Substitutions in a minibinder against a small zinc finger protein

The target was the small CPxCG-related zinc finger protein of Pseudobacteriovorax antillogorgiicola.

Target sequence: MTCPRCQMDGKLKKRPFGEQAIAALVVWGELDQRLVDQPICEDCYEELRETLIERESEIPNAAQTVGQAS

Starting binder sequence: QQQQQQQQLRQALQLIFNFFRRKKELFEELEEEEEEEEEEEEELIKQAEEFQQSIAQSFPNPELAQKVITAVRILVERRIKIKKLLKEKKKKNN

The predicted pose of the binder on its target:
């Protein structure tokens, strides 16, 4: 099957991100809105996951807006 | 310039997170019968449209504002779709 993100043939799997991860990836321009919750290849998934890890400091803690947790 | 852009990106995400955190709390308390769930979906859509309009009018970076508007739309549509899928599984099991 052809991956909709990278156009390479391979095994595709639906690997949902949480809402905050989706918001970050869309706002950063790293994930096309049409690909949210779509099956993608393992390489594309790992790339998005690594981006979330590398840029974790740019994601606000939801607790900061209600109260601080450490 | 890069520091200013990073601050705006963080602010944009914070506004999105605040919007969905408060709506999640309301929906969890009001989860009841099927007819009331449809009213909850209509209210969520209405509030998301009002929030998106506020972002379009007041957020200083228009390209980033559009990305915020897009992110909100996608997450609202996703919540509605997930609820419909869960209802279909519940109905099929009956």
């Amino acid at each position: 099957m052809t991956c909709p993100r990278c156009q390479m043939d391979g095994k595709l799997k639906k690997r949902p991100f949480g809402e905050q991860a989706i918001a970050a990836l869309v706002v950063w321009g790293e994930l096309d809105q049409r690909l949210v919750d779509q099956p993608i290849c393992e390489d594309c998934y790992e790339e998005l996951r690594e981006t979330l890890i590398e840029r974790e400091s740019e994601i606000p803690n939801a607790a900061q807006t209600v109260g601080q947790a450490s | 310039q890069q520091q200013q852009q990073q601050q705006q990106l963080r602010q944009a995400l914070q506004l999105i997170f605040n919007f969905f955190r408060r709506k999640k709390e309301l929906f969890e308390e009001l989860e009841e019968e099927e007819e009331e769930e449809e009213e909850e979906e209509e209210e969520l859509i209405k509030q998301a449209e009002e929030f998106q309009q506020s972002i379009a009018q007041s957020f200083p970076n228009p390209e980033l504002a559009q990305k915020v508007i897009t992110a909100v739309r996608i997450l609202v549509e996703r919540r509605i779709k997930i609820k419909k899928l869960l209802k279909e599984k519940k109905k099929k099991n009956n």

All structures and outcomes here were computed, and none was confirmed by experiment.

1. The starting design served as the template, the best binder so far against which a variant was judged. I74W replaced a helix 3 isoleucine that lay against the target's Gln33 and Val36. The substitution sharply lowered predicted affinity. The variant could not be placed reliably on the target, perhaps because the indole ring needed more room than this site offered.

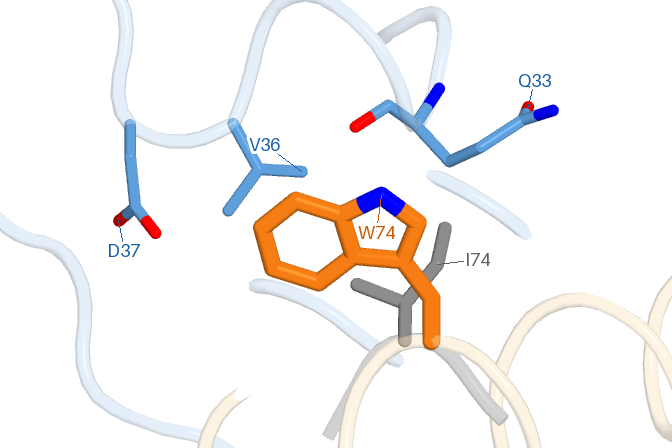
I74W near target Gln33, Val36 and Asp37, with the old side chain gray, the new one orange and target residues blue. Here and below, any dashes link polar atoms that lie close in one sampled model; a bond that most other predictions lack is treated as absent in the text.

2. A71I enlarged a helix 3 alanine that touched target Val26. The binder bearing it was predicted to stick about as well as the template. Ile71 reached target Ala23 and Val27 as well as Val26, but binder Lys67 left Val27, and binder Arg73 lost its hydrogen bond to target Gln33. The gains and losses may have cancelled.

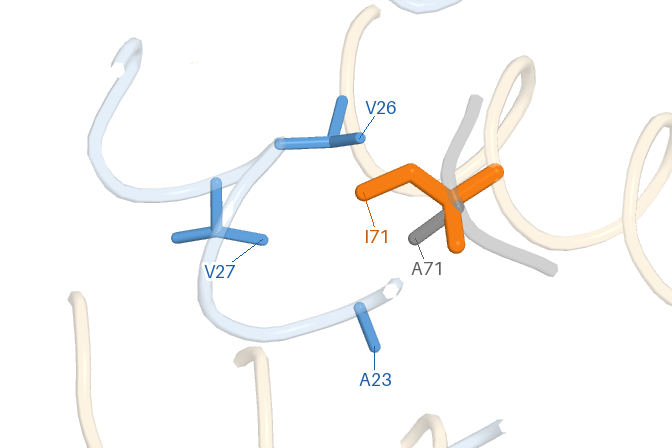
A71I with target Ala23, Val26 and Val27.

3. R78G removed a helix 3 arginine that formed a salt bridge with target Asp37, hydrogen-bonded to the backbone of target Phe17 and leaned on Ile22. It was likely to be highly detrimental to binding relative to the template. No dependable binding mode emerged. Glycine can make none of those side-chain interactions and tends to destabilize helices, and both effects could have contributed.

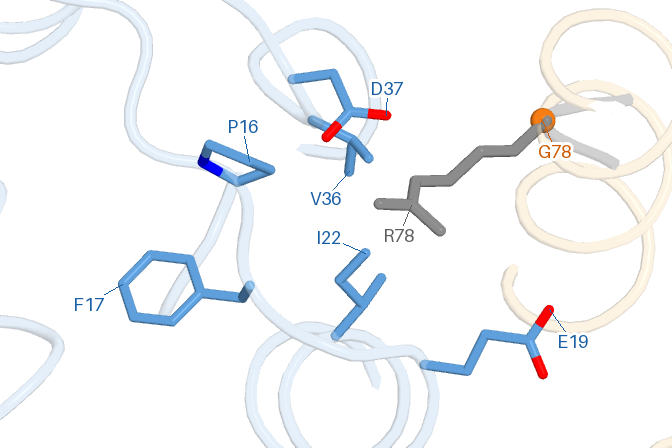
R78G, laid onto the template's pose, with target Phe17, Ile22 and Asp37.

4. A71E put a carboxylate in place of the binder alanine beside target Val26. Modelled affinity fell steeply, and the position of the binder became uncertain. Since isoleucine had been tolerated, size alone seemed a poor explanation. The likelier cost was pressing a charge against a nonpolar stretch of target helix.

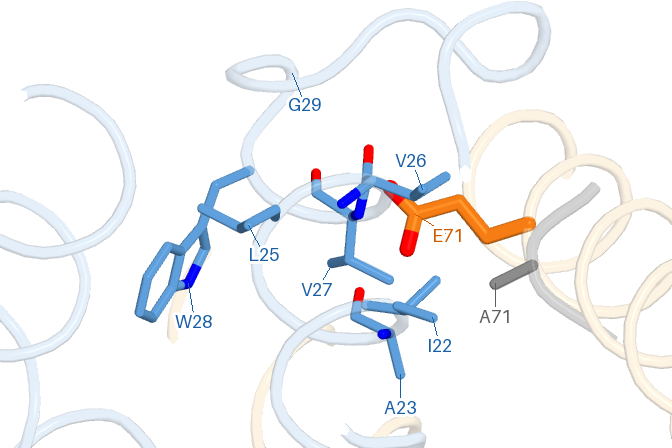
A71E, laid onto the template's pose, with target Ala23, Val26 and Val27.

5. R79I exchanged the helix 3 arginine that paired with target Glu19 for a branched hydrocarbon. This variant was expected to bind far less well than the template. Ile79 only grazed Glu19, and several other interactions disappeared, including the hydrogen bond from binder Arg78 to the target backbone. The lost salt bridge had probably helped to seat this part of the helix.

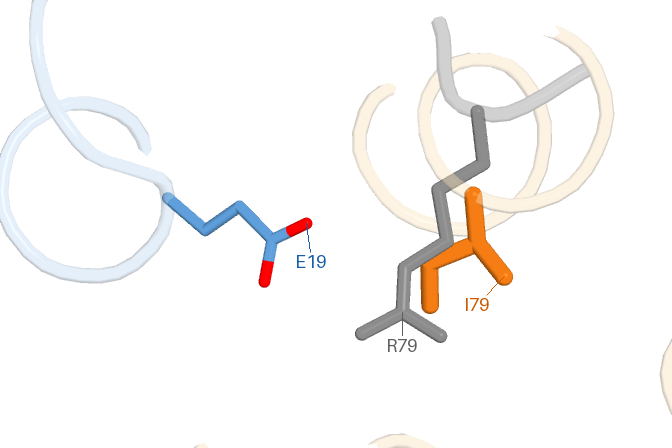
R79I with target Glu19.

6. I74Y placed a phenol ring where the binder's isoleucine met target Gln33 and Val36. The computed effect on binding was strongly unfavorable. Tyr74 kept both neighbors and even hydrogen-bonded to target Asp37, although binder Arg73 lost its bond to Gln33. Taken with the tryptophan result, this suggested that large aromatics fitted poorly here, even when they added a polar interaction.

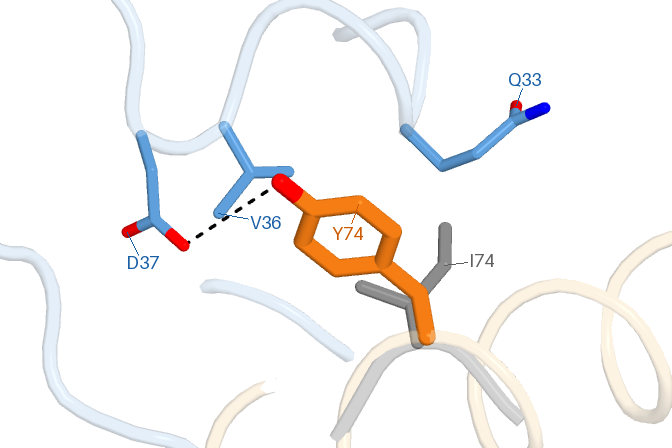
I74Y with target Gln33, Val36 and Asp37.

7. L13Y changed a helix 1 leucine nestled among target Ala23, Ala24, Val27 and Pro60. It caused a large drop in predicted affinity. The model gave no trustworthy arrangement of the complex. A long, rigid ring with a polar tip was probably hard to accommodate in the nonpolar hollow that leucine had occupied.

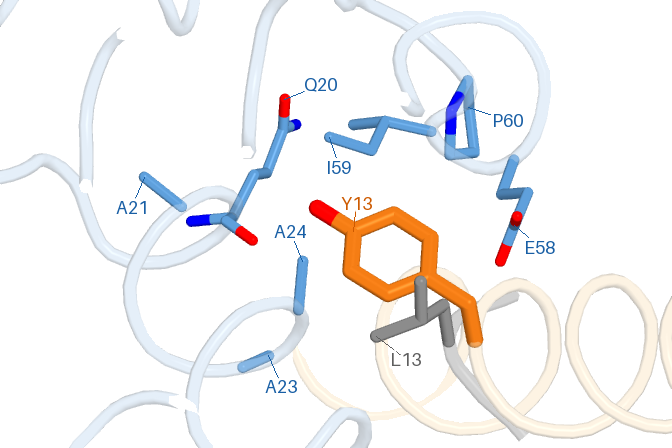
L13Y with target Ala23, Ala24 and Pro60.

8. R10D reversed the charge of a helix 1 arginine that hydrogen-bonded to the backbone of target Ser57 and rested against Pro60. The resulting binder was predicted to hold the target much more weakly than the template did. Asp10 made neither interaction and sat close to target Glu58. Repulsion between the carboxylates plausibly compounded the loss of a hydrogen-bond donor.

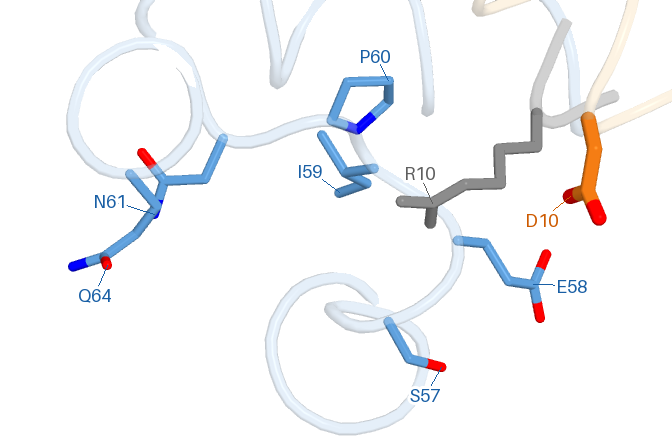
R10D with target Ser57, Glu58 and Pro60.

9. L13S put a small polar residue in place of the binder leucine that contacted target Ala23, Ala24, Val27 and Pro60. It was expected to be detrimental to binding. Ser13 retained only Pro60, while binder Arg10 gave up target Ser57 and Pro60 for Glu58, and binder Phe17 lost target Ile59. Serine apparently underfilled the hollow, which cost less than crowding it with tyrosine.

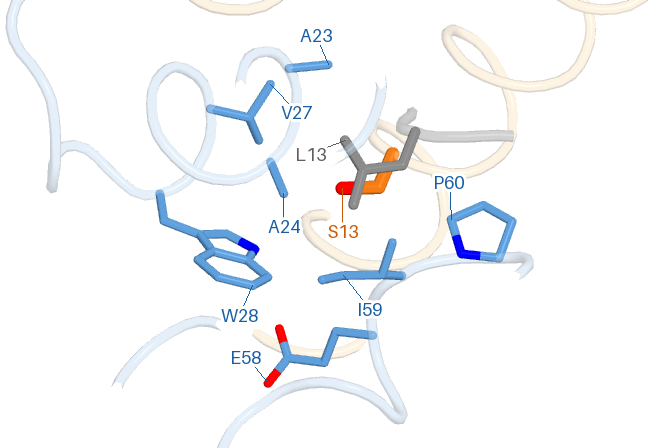
L13S with target Ala23, Ala24, Val27 and Pro60.

10. L75Y replaced a helix 3 leucine lying against target Glu19 and Ile22. Computed affinity dropped markedly. Tyr75 kept Glu19 but not Ile22. Binder Phe20 and Ala71 now touched target Ala23, whereas binder Leu13 lost it and Ala71 lost target Val26. The larger ring seemed to have disturbed the seating of both contacting helices.

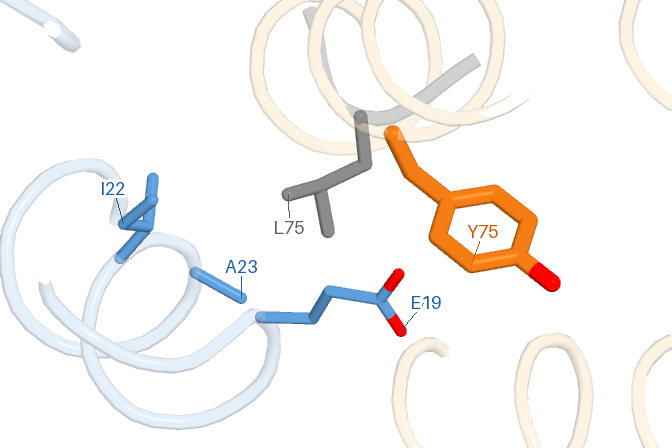
L75Y with target Glu19, Ile22 and Ala23.

11. Q14N shortened a helix 1 glutamine that touched target Pro60. In the prediction, the variant bound about as well as the template. Asn14 still met Pro60 and the other contacts were unchanged, so the extra methylene of glutamine appeared to contribute little.

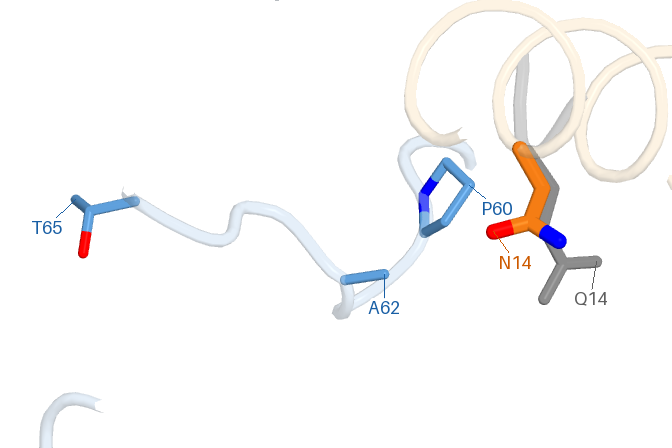
Q14N with target Pro60, Ala62 and Thr65.

12. I16R introduced a long, charged side chain in helix 1, where isoleucine had contacted target Ala23. It was likely to be very damaging to binding. The variant found no convincing placement on the target. Arginine may have been ill suited to this nonpolar surface, or it may have disturbed the packing of the binder's own helices.

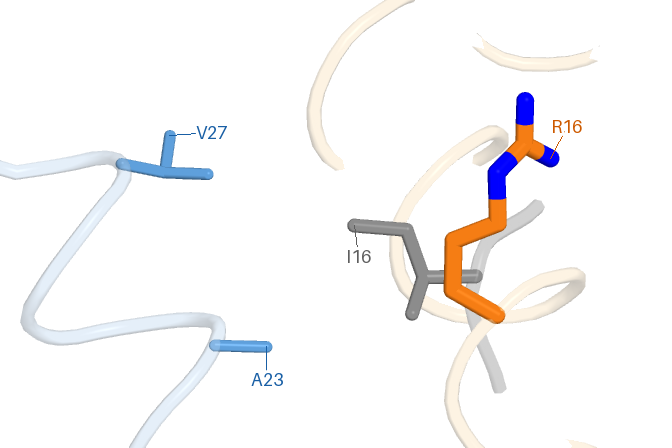
I16R with target Ala23 and Val27.

13. T70L replaced a helix 3 threonine that lay against target Gln33. The substitution raised predicted affinity. Leu70 contacted target Val26 instead, binder Ile74 also reached Val26, and binder Gln6 gained target Glu58. Better nonpolar coverage of the valine was the likely reason, perhaps helped by leucine's greater helix propensity. This variant became the template.

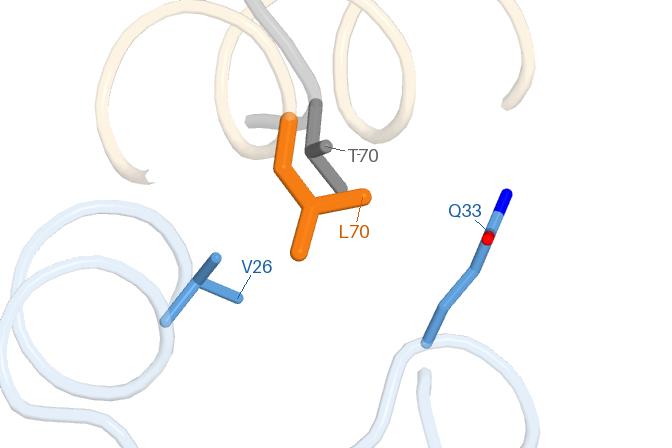
T70L with target Val26 and Gln33.

14. E77D shortened a helix 3 glutamate that, in the new template, hydrogen-bonded to target Gln33. The binder bearing it was modelled to stick about as well as that template. Asp77 made no persistent contact with the target, which suggested that the hydrogen bond was worth little. Glu77 was retained.

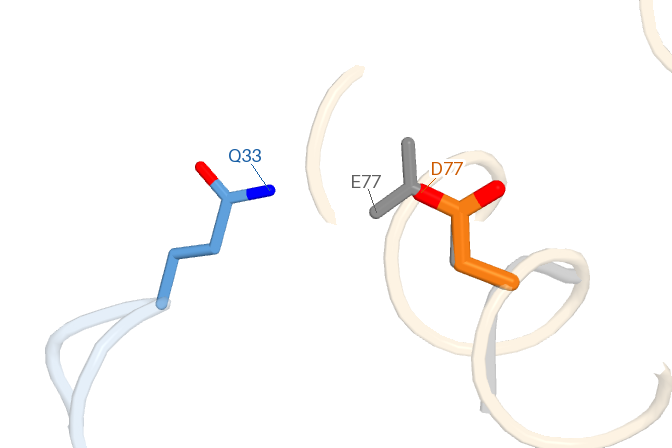
E77D with target Gln33.

15. A71P put proline at the binder alanine facing target Val26. The expected effect on binding was severely detrimental. Pro71 touched target Ala23 and Val26, while binder Leu9 moved from target Trp28 to Val27 and binder Lys67 lost Val27. Proline lacks the amide hydrogen that a helix needs, so backbone strain seemed a better explanation than these modest shifts.

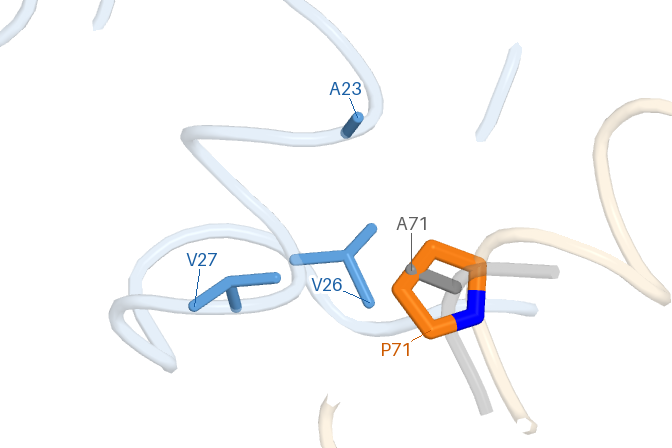
A71P with target Ala23, Val26 and Val27.

16. Q6R added a positive charge in helix 1, where glutamine touched target Glu58. It left predicted affinity essentially unchanged. Arg6 stayed against Glu58 but formed no salt bridge, so the nearness of opposite charges apparently brought little by itself. The template kept Gln6.

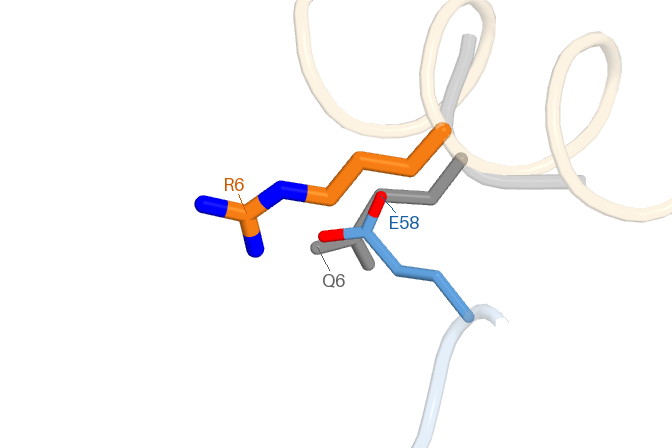
Q6R with target Glu58.

17. L9I exchanged a helix 1 leucine resting on target Trp28 for its isomer. This variant was predicted to bind better than the template. Ile9 kept Trp28 and also reached target Glu58, so its branching may have suited the space between them. The gain came although binder Arg78 lost its hydrogen bond to the target backbone and binder Arg79 lay less closely against target Glu19. Both arginines kept their salt bridges. The variant, carrying L9I/T70L, became the template.

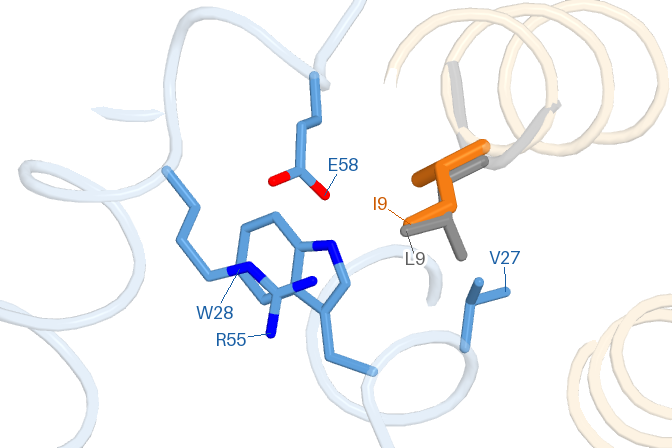
L9I with target Val27, Trp28, Arg55 and Glu58.

18. Q14G removed the binder side chain that touched target Pro60 from position 14. It was likely neutral for binding relative to the template. Gly14 scarcely reached Pro60, and binder Arg78 regained its hydrogen bond to the backbone of target Phe17. As with asparagine, the result suggested that little depended on this side chain. The substitution was not carried forward.

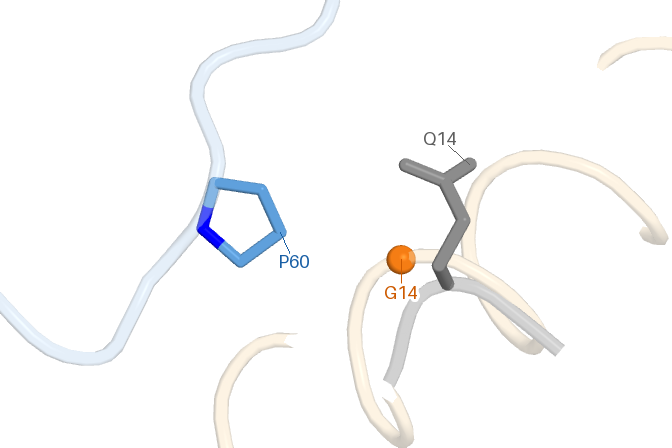
Q14G with target Pro60.

19. E43I replaced a helix 2 glutamate that had no lasting contact with the target. Computed affinity stayed about the same. Ile43 was likewise clear of the interface, which presumably explained the indifference to charge and shape there. The template stood.

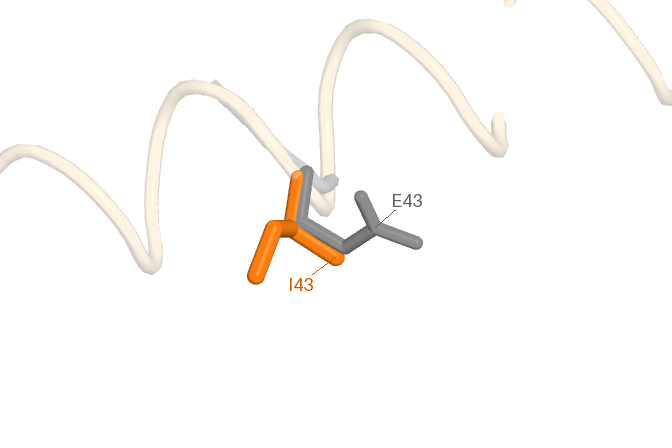
E43I, with no target residue close enough to be drawn.

The best design overall was variant 17, L9I/T70L. It was predicted to bind far better than the starting design, and its interface was modelled with confidence.

Final binder sequence: QQQQQQQQIRQALQLIFNFFRRKKELFEELEEEEEEEEEEEEELIKQAEEFQQSIAQSFPNPELAQKVILAVRILVERRIKIKKLLKEKKKKNN

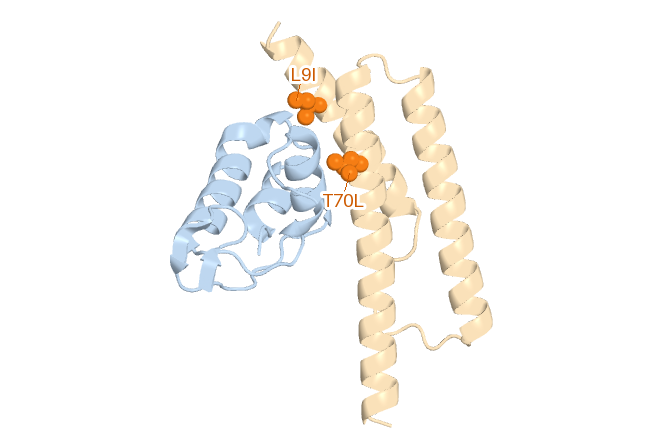
The final complex, with the target pale blue, the binder pale orange and the side chains that differ from the start shown as orange spheres.

The predictions favored aliphatic side chains on binder helices 1 and 3, fitted to the target's nonpolar surface from Ile22 to Trp28. On helix 1, that meant isoleucine at 9 against target Trp28, and leucine at 13 between the target helix and its Ile59 and Pro60. Binder Phe17 also covered that loop, though it was never varied. On helix 3, it meant leucine at 70, alanine or isoleucine at 71 and isoleucine at 74 around target Val26, with leucine at 75 against target Ile22.

Around this core, the predictions favored keeping the binder's Arg10 for the target backbone at Ser57 and Ile59, Arg78 for target Asp37, and Arg79 for target Glu19. Binder positions 6, 14, 43 and 77 tolerated the substitutions tried without gaining from them.

The changes to avoid, by the same predictions, were large aromatics at binder positions 13, 74 and 75, serine at 13, arginine at 16, glutamate or proline at 71, and loss of the arginines at 10, 78 or 79, including an acid at 10 beside target Glu58. Added contacts alone did not ensure better predicted binding, and both gains came from modest aliphatic substitutions that left the salt bridges in place.